Side-chain substitutions in a minibinder against the ribonuclease VapC

The target was VapC, a bacterial ribonuclease. Its site was a largely helical surface with adjoining loops, mixing acidic, polar and hydrophobic side chains.

Target sequence: MNDPPLACVVDANVALKLFFEQSGSDQTDALFAHLEANTRSRFYVPDFFYAECASALANYARLTDYTPKQARQDMAELLALALHVRSTADLAAEALDIALASGISGYDAFYVALSHRVNAPFVTADEKLVRALSGKPYRVQSLSAFDIPPLS

Starting binder, 69 residues: DEAELARLREEMRRGMVINIERAARTGEISPSQKRAFLSLLAARSADEFRERYAELSPEDREALRELAQ

Folding the sequences together gives this model.
Amino acid sequence: MNDPPLACVVDANVALKLFFEQSGSDQTDALFAHLEANTRSRFYVPDFFYAECASALANYARLTDYTPKQARQDMAELLALALHVRSTADLAAEALDIALASGISGYDAFYVALSHRVNAPFVTADEKLVRALSGKPYRVQSLSAFDIPPLS
Amino acid sequence: DEAELARLREEMRRGMVINIERAARTGEISPSQKRAFLSLLAARSADEFRERYAELSPEDREALRELAQ
């Protein structure tokens, strides 16, 4: 059983699917299983990732039958993930350059900058972003097309 | 049609709030569009979702579909 480590930068819109999708055939479940299966796997996020997740969970609790209690439990699970967090201050100059060169938003550019910094693909559920960066020298892939090796 | 609306509603419940919030912050969508799209998430039934979706302009429906993918 030799599962090679998996490295990626994870979009908040990917991570959030852990809490709102039940199927074991979901790409999100398969992706995050690598984090538990091999402690050498490295999933990276910029620090504002948590601000985005918290805001989203609060909106779901306000707008749907998702409860504040469930939101606190899901945030606790998110915080327990062994994610490698990087400071947006450390990424800011590179993110600005990427946004200027590619035309994507500064917020998206932090994930792309982090992907370059750690030499790992940025995995996102935003298909429009993937199309906008197609043909450019960035490692951005949609969750749906990301090749997730099976675990033994 | 009903299958497409059901798929869209499901995508919205699978984390699309992140995409809506980002689009509003960058100005890709207006504050009124943000409120309208979030009101779709609050729909408690497929019928209520359809009614709210039907109130969107054709342009707003297209913007929403692009965010949902």
């Amino acid at each position: 059983m030799n599962d090679p480590p998996l490295a990626c930068v994870v979009d908040a819109n990917v991570a959030l699917k852990l809490f709102f999708e039940q199927s074991g055939s979901d790409q999100t479940d398969a992706l995050f299983a690598h984090l538990e299966a091999n402690t050498r796997s490295r999933f990276y996020v910029p620090d504002f990732f948590y601000a985005e997740c918290a805001s989203a969970l609060a909106n779901y609790a306000r707008l749907t039958d998702y409860t504040p209690k469930q939101a606190r439990q899901d945030m606790a699970e998110l915080l327990a993930l062994a994610l490698h967090v990087r400071s947006t201050a450390d990424l800011a100059a590179e993110a600005l350059d990427i946004a200027l060169a590619s035309g994507i938003s500064g917020y998206d550019a932090f994930y792309v900058a982090l992907s370059h910094r750690v030499n790992a693909p940025f995995v996102t559920a935003d298909e429009k972003l993937v199309r906008a960066l197609s043909g450019k020298p960035y490692r951005v892939q949609s969750l749906s097309a990301f090749d997730i090796p099976p675990l033994s | 049609d009903e299958a497409e609306l059901a798929r869209l509603r499901e995508e919205m419940r699978r984390g699309m709030v992140i995409n809506i919030e980002r689009a509003a912050r960058t100005g890709e969508i207006s504050p009124s569009q943000k409120r309208a799209f979030l009101s779709l998430l609050a729909a408690r039934s497929a019928d209520e979702f359809r009614e709210r979706y039907a109130e969107l302009s054709p342009e707003d429906r297209e913007a929403l579909r692009e965010l949902a993918q």

All structures here were computed, so every effect on binding is a prediction and none is a measurement. Each mutant was compared with the template, meaning the best design up to that point.

The first mutant combined T26S and L38F. Binder Thr26, in helix 2, rested against target Ser105, while Leu38 in helix 3 only grazed target Leu63. Against the template, this mutant won on predicted affinity and took its place. Ser26 nearly let go of Ser105, but Phe38 settled against Leu63. The larger ring plausibly filled a gap, although the two substitutions could not be credited separately.

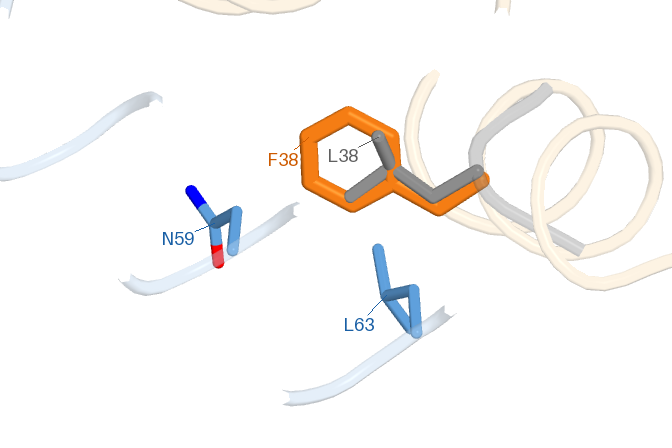
L38F near target Asn59 and Leu63, with the old side chain gray, the new one orange and target residues blue. Here and below, any dashes link polar atoms that lie close in one sampled model; some don't hold up in repeat predictions, and the text doesn't count them.

E21T and L41E came together. Binder Glu21 in helix 2 hydrogen-bonded to target Ser55 and Asn59, and Leu41 in helix 3 lay against target Tyr60, Leu63 and Thr64. With both introduced, the predicted verdict was severe impairment. No reliable binding arrangement emerged. Shortening a hydrogen-bonding side chain or putting charge on a hydrophobic patch could each have been responsible.

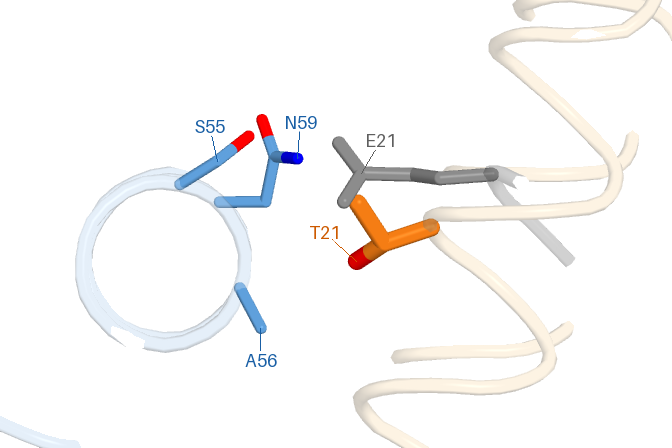
E21T with target Ser55, Ala56 and Asn59.

I18F changed a helix 2 residue nestled among target Ala12, Leu16, Glu52 and Ala56. Under I18F, the binder's modelled affinity moved sharply downward. Phenylalanine kept those neighbors and added Asn13, but hydrogen bonds to target Asn13, Tyr60 and Tyr111 disappeared elsewhere. The rigid ring may have been too bulky for this recess.

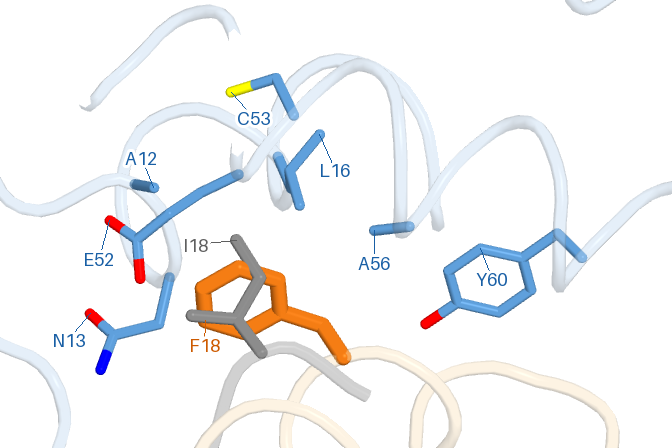
I18F among target Ala12, Asn13, Leu16, Glu52 and Ala56.

R22S was paired with Q69H. Binder Arg22, in helix 2, formed salt bridges with target Asp11, Glu52 and Asp108 and a hydrogen bond to Tyr111. The terminal Gln69 hydrogen-bonded to target Arg131 and the backbone of Glu127. Under this pair, predicted affinity for the target went down. The binder shifted, Ser22 bonded to target Asn13, and His69 found no lasting partner. Removing positive charge from the acidic cluster was a likely cost, though it was not isolated.

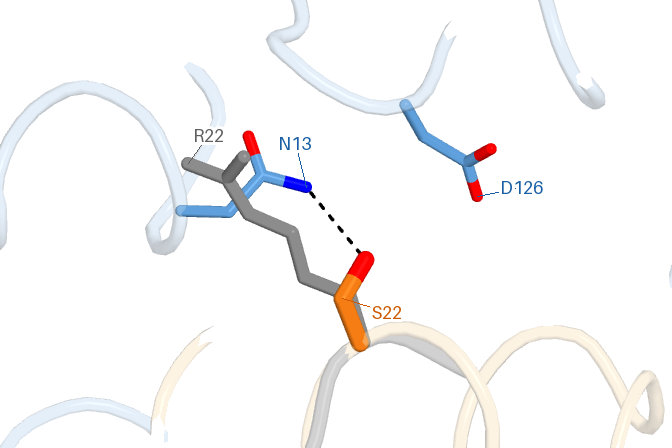
R22S near target Asn13 and Asp126, with the old binder overlaid on the new pose.

R14T replaced an arginine at the end of helix 1 that leaned on target Phe20. In summary, R14T was predicted to be a roughly neutral change, and the template stayed. Thr14 hydrogen-bonded to target Lys17, while binder Met16 lost its backbone bond to target Tyr60. Gain and loss may have cancelled.

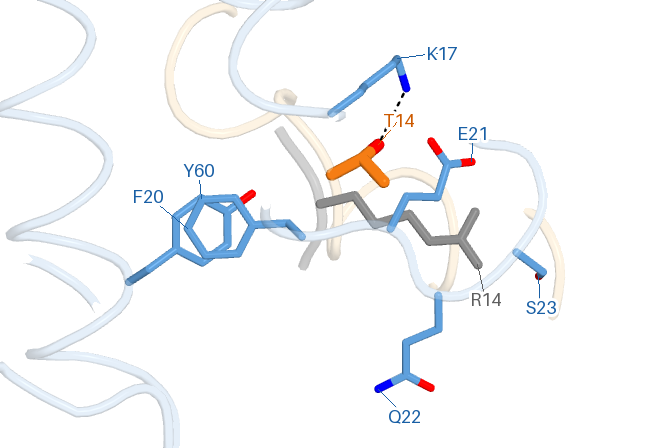
R14T near target Lys17, Phe20, Glu21 and Gln22.

I18L returned to the isoleucine lying among target Ala12, Leu16, Glu52 and Ala56. Basically, I18L pushed predicted binding upward, and it was carried forward. Leucine traded Ala56 for Asn13, and binder Glu21 drew against target Ser55. Some polar contacts vanished, including the bridge from binder Arg22 to target Asp108, so the contacts alone did not explain the gain. Leucine branches farther from the backbone and favors helices more than isoleucine, which may have improved the fit without the bulk of a ring.

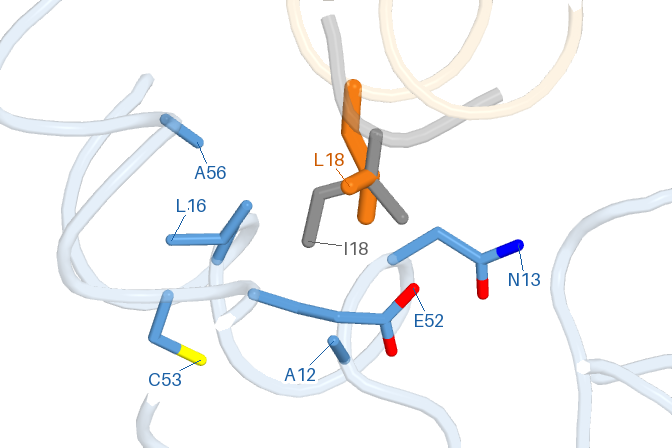
I18L among target Ala12, Asn13, Leu16, Glu52 and Ala56.

E21V altered the binder glutamate that hydrogen-bonded to target Ser55, Asn59 and the Ala56 backbone. Against the template, this mutant lost heavily on predicted affinity. It could not be placed on the target with confidence. Valine's short side chain cannot hydrogen-bond, so it presumably left that polar patch unanswered.

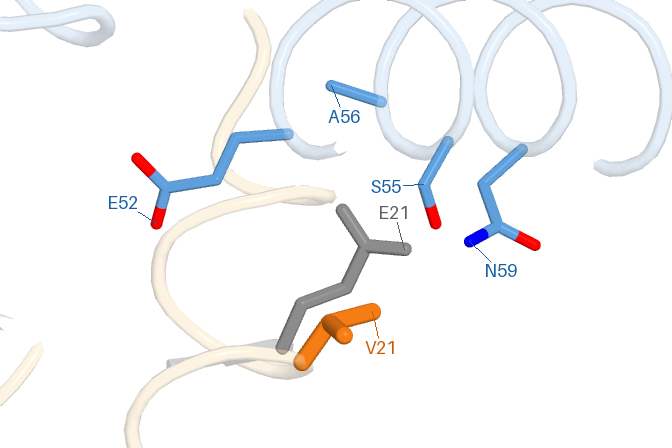
E21V overlaid on the template's pose, beside target Ser55, Ala56 and Asn59.

V17L enlarged a helix 2 residue seated against target Ala56, Asn59 and Tyr60. With V17L introduced, the computed verdict was major impairment. The model gave no dependable complex. Although the substitution added only one carbon, the space there was probably too tight for it.

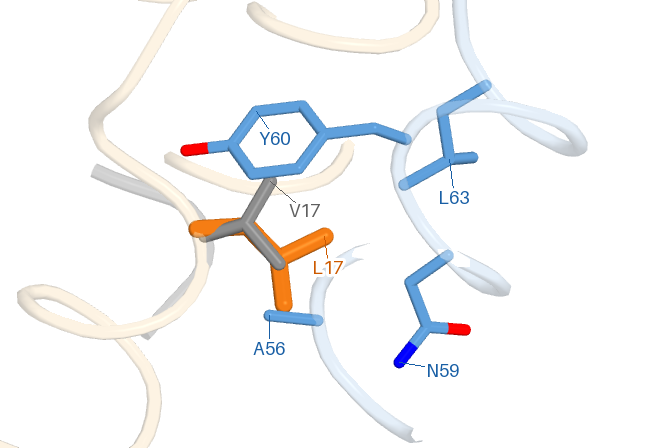
V17L with target Ala56, Asn59, Tyr60 and Leu63.

R14F revisited binder Arg14, which now lay along target Glu21 and Gln22, hydrogen-bonding to the Glu21 backbone and, through its own backbone, to Gln22. Under R14F, the binder's predicted affinity moved downward. Phenylalanine touched target Phe20, Glu21 and Gln22 but lost the bond to Glu21. Since threonine had been tolerated earlier, this loop seemed to prefer a side chain able to hydrogen-bond.

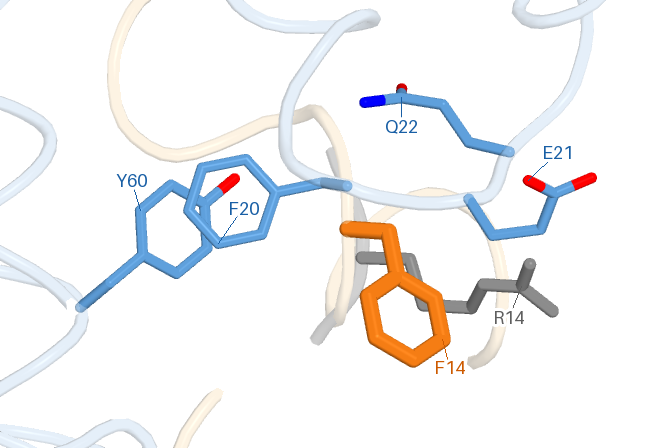
R14F beside target Phe20, Glu21, Gln22 and Tyr60.

F38Q replaced the helix 3 ring that covered target Asn59 and Leu63. Under F38Q, expected affinity for the target went down steeply. Glutamine still reached Leu63 but no longer Asn59. A flexible, polar amide was probably poor cover for an exposed leucine.

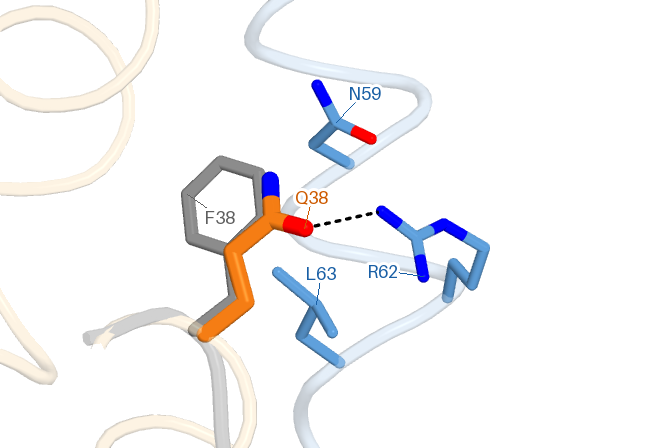
F38Q with target Asn59, Arg62 and Leu63.

E66N changed a helix 5 glutamate that only brushed target Lys128. In summary, E66N was about neutral in the prediction and was not kept. Asn66 made no persistent contact, suggesting that the original had contributed little.

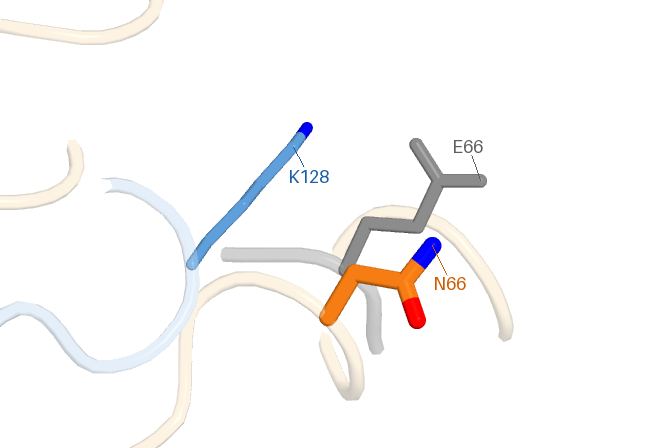
E66N near target Lys128.

G15L was combined with R22L. Binder Gly15, in the turn before helix 2, made a backbone hydrogen bond to target Tyr60, and Arg22 bridged target Asp11 and Glu52. Basically, the pair pushed modelled binding far downward. The binder moved, Leu15 had no steady partner, and Leu22 merely lay against target Asn13. Binder Val17 and Leu18 also lost target Ala56 and Ala12, respectively. A stiffer turn, the missing charge or both could have unseated the helix.

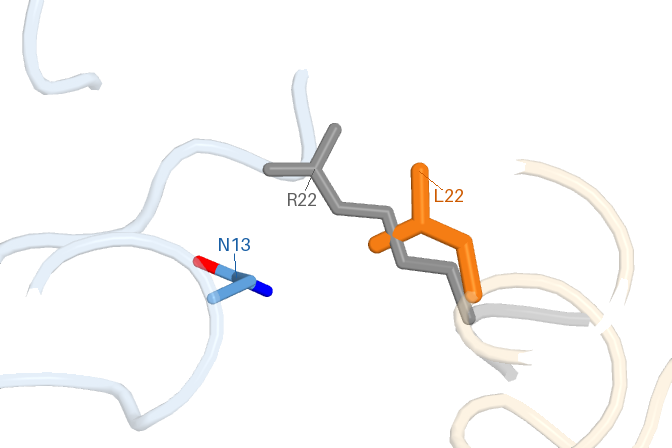
R22L near target Asn13, with the old binder overlaid on the new pose.

Another mutant joined F38Q with E66F. Binder Phe38 covered target Asn59 and Leu63, and Glu66 hardly met target Lys128. Against the template, it lost badly on predicted affinity. Gln38 again kept only Leu63, while Phe66 leaned on Lys128 and binder Glu28 lost its salt bridge to that lysine. F38Q alone had been enough for a large predicted drop, so E66F evidently offered no rescue.

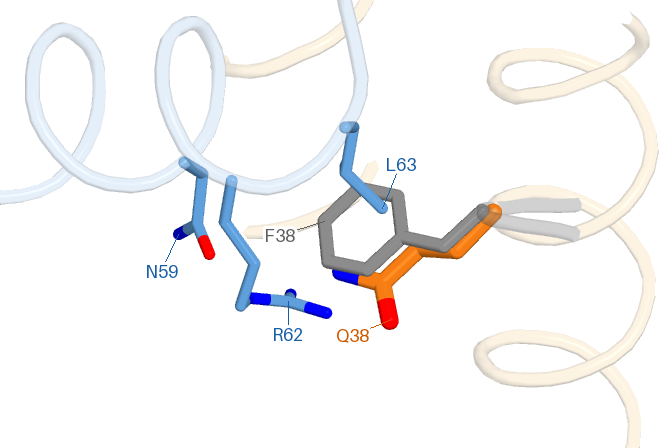
F38Q from the double mutant, with target Asn59, Arg62 and Leu63.

E21K reversed the charge of the binder residue bonded to target Ser55, Asn59 and the Ala56 backbone. With E21K introduced, the predicted verdict was strong impairment. As with valine and the threonine-containing mutant, no trustworthy complex formed. Lysine has the length but cannot accept hydrogen bonds, which suggested that both reach and a carboxylate mattered.

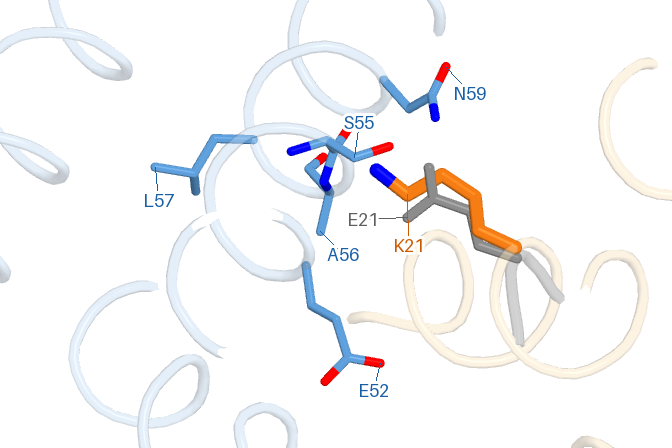
E21K overlaid on the template's pose, near target Glu52, Ser55, Ala56 and Asn59.

R13K and R25K exchanged two arginines for lysines. Binder Arg13 in helix 1 bridged target Asp65, while Arg25 in helix 2 bridged target Glu52 and lay against Tyr107. Under this pair, the binder's computed affinity moved far downward. Its placement became uncertain despite the unchanged charge. Arginine's flat guanidinium group may have been needed at one or both positions.

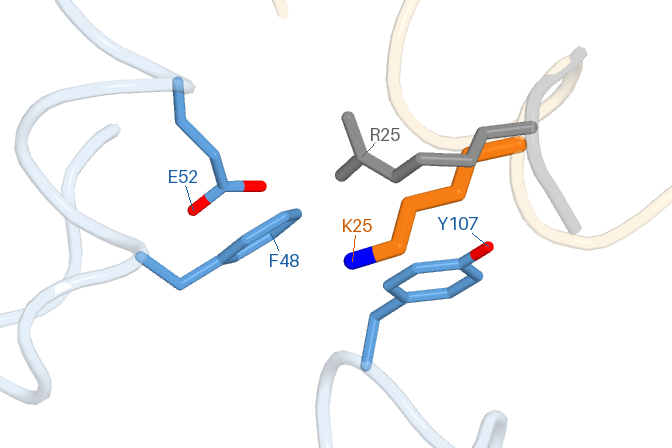
R25K overlaid on the template's pose, with target Phe48, Glu52 and Tyr107.

R22K made the same exchange at binder Arg22, the partner of target Asp11 and Glu52. Under R22K, predicted affinity for the target went down sharply. Lysine bridged Asp11 and Asp108 but let go of Glu52. The serine and leucine mutants had also lacked that bridge, so arginine's ability to span Asp11 and Glu52 probably mattered beyond charge alone.

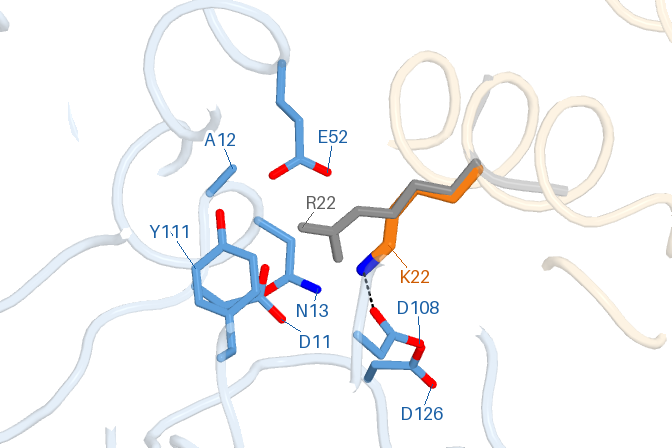
R22K among target Asp11, Glu52, Asp108 and Tyr111.

L41I rearranged the helix 3 side chain resting on target Leu63. In summary, L41I was a predicted improvement, and it became the template. Isoleucine touched the same residue, so the contacts offered no explanation. A slightly different hydrophobic fit was one possibility.

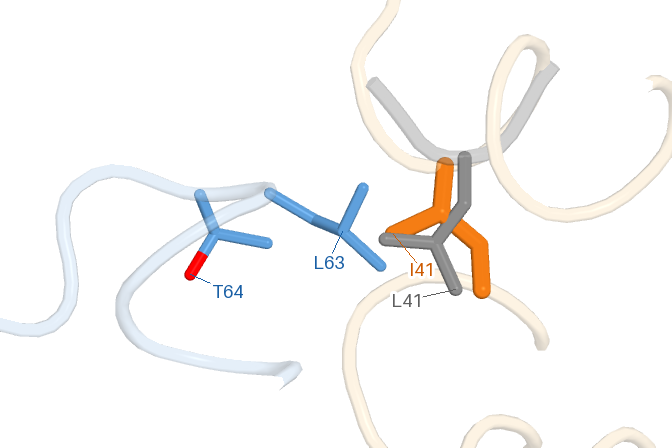
L41I beside target Leu63 and Thr64.

L18H replaced the binder leucine surrounded by target Ala12, Asn13, Leu16 and Glu52. Basically, L18H pushed expected binding well downward. Histidine hydrogen-bonded to Glu52, and binder Arg22 regained target Asp108, but binder Val17 came away from target Ala56. Together with phenylalanine, this suggested that rings suited the recess poorly, even with a new hydrogen bond.

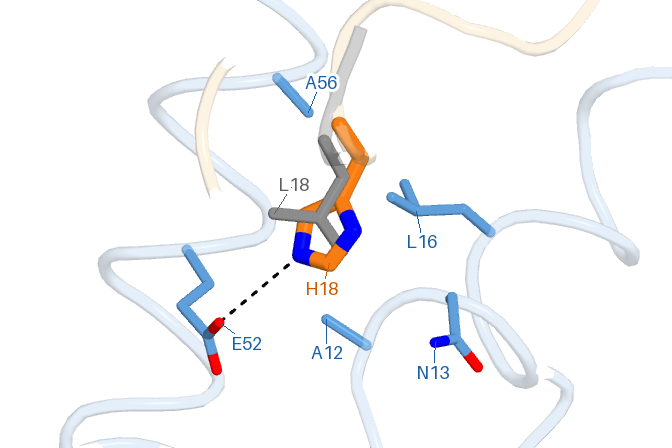
L18H among target Ala12, Asn13, Leu16, Glu52 and Ala56.

G15W put a large side chain on the turn residue whose backbone bonded to target Tyr60. Against the template, this mutant lost on predicted affinity. Tryptophan kept that bond and touched target Gln22, but binder Glu21 lost its bond to the target Ala56 backbone. Glycine may have allowed a turn geometry that both tryptophan and leucine strained.

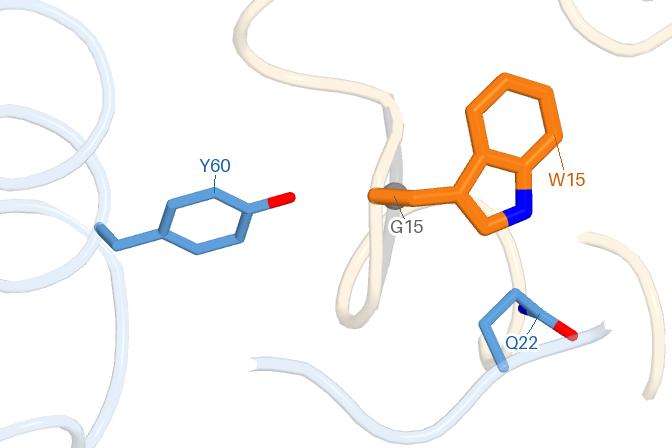
G15W with target Gln22 and Tyr60.

The best design overall carried I18L, T26S, L38F and L41I. It was predicted to bind far better than the starting binder, with a confidently modelled interface.

Final binder: DEAELARLREEMRRGMVLNIERAARSGEISPSQKRAFFSLIAARSADEFRERYAELSPEDREALRELAQ

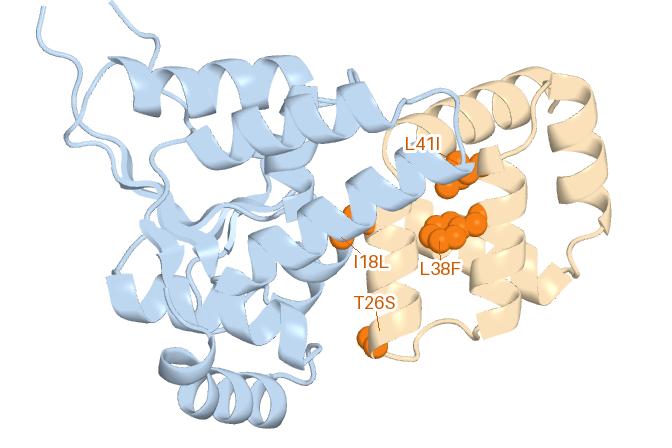
The final complex, with the target pale blue, the binder pale orange and the substituted side chains as orange spheres.

For this target, the predictions favored an interface carried by the binder's helix 2: compact Val17 against target Ala56 and Tyr60, aliphatic Leu18 beside Ala12 and Leu16, Glu21 bonding to Ser55 and Asn59, and Arg22 spanning Asp11 and Glu52. Binder Arg25 also met Glu52, though it was never changed alone. Around that core, they favored hydrophobic Phe38 and Ile41 over target Leu63, glycine at binder position 15 and a hydrogen-bonding side chain at 14, while position 66 seemed to matter little. They argued against extra bulk at 15 or 17, rings at 18, replacing Glu21, a polar residue at 38, and assuming that lysine could stand in for arginine at the target's acidic cluster.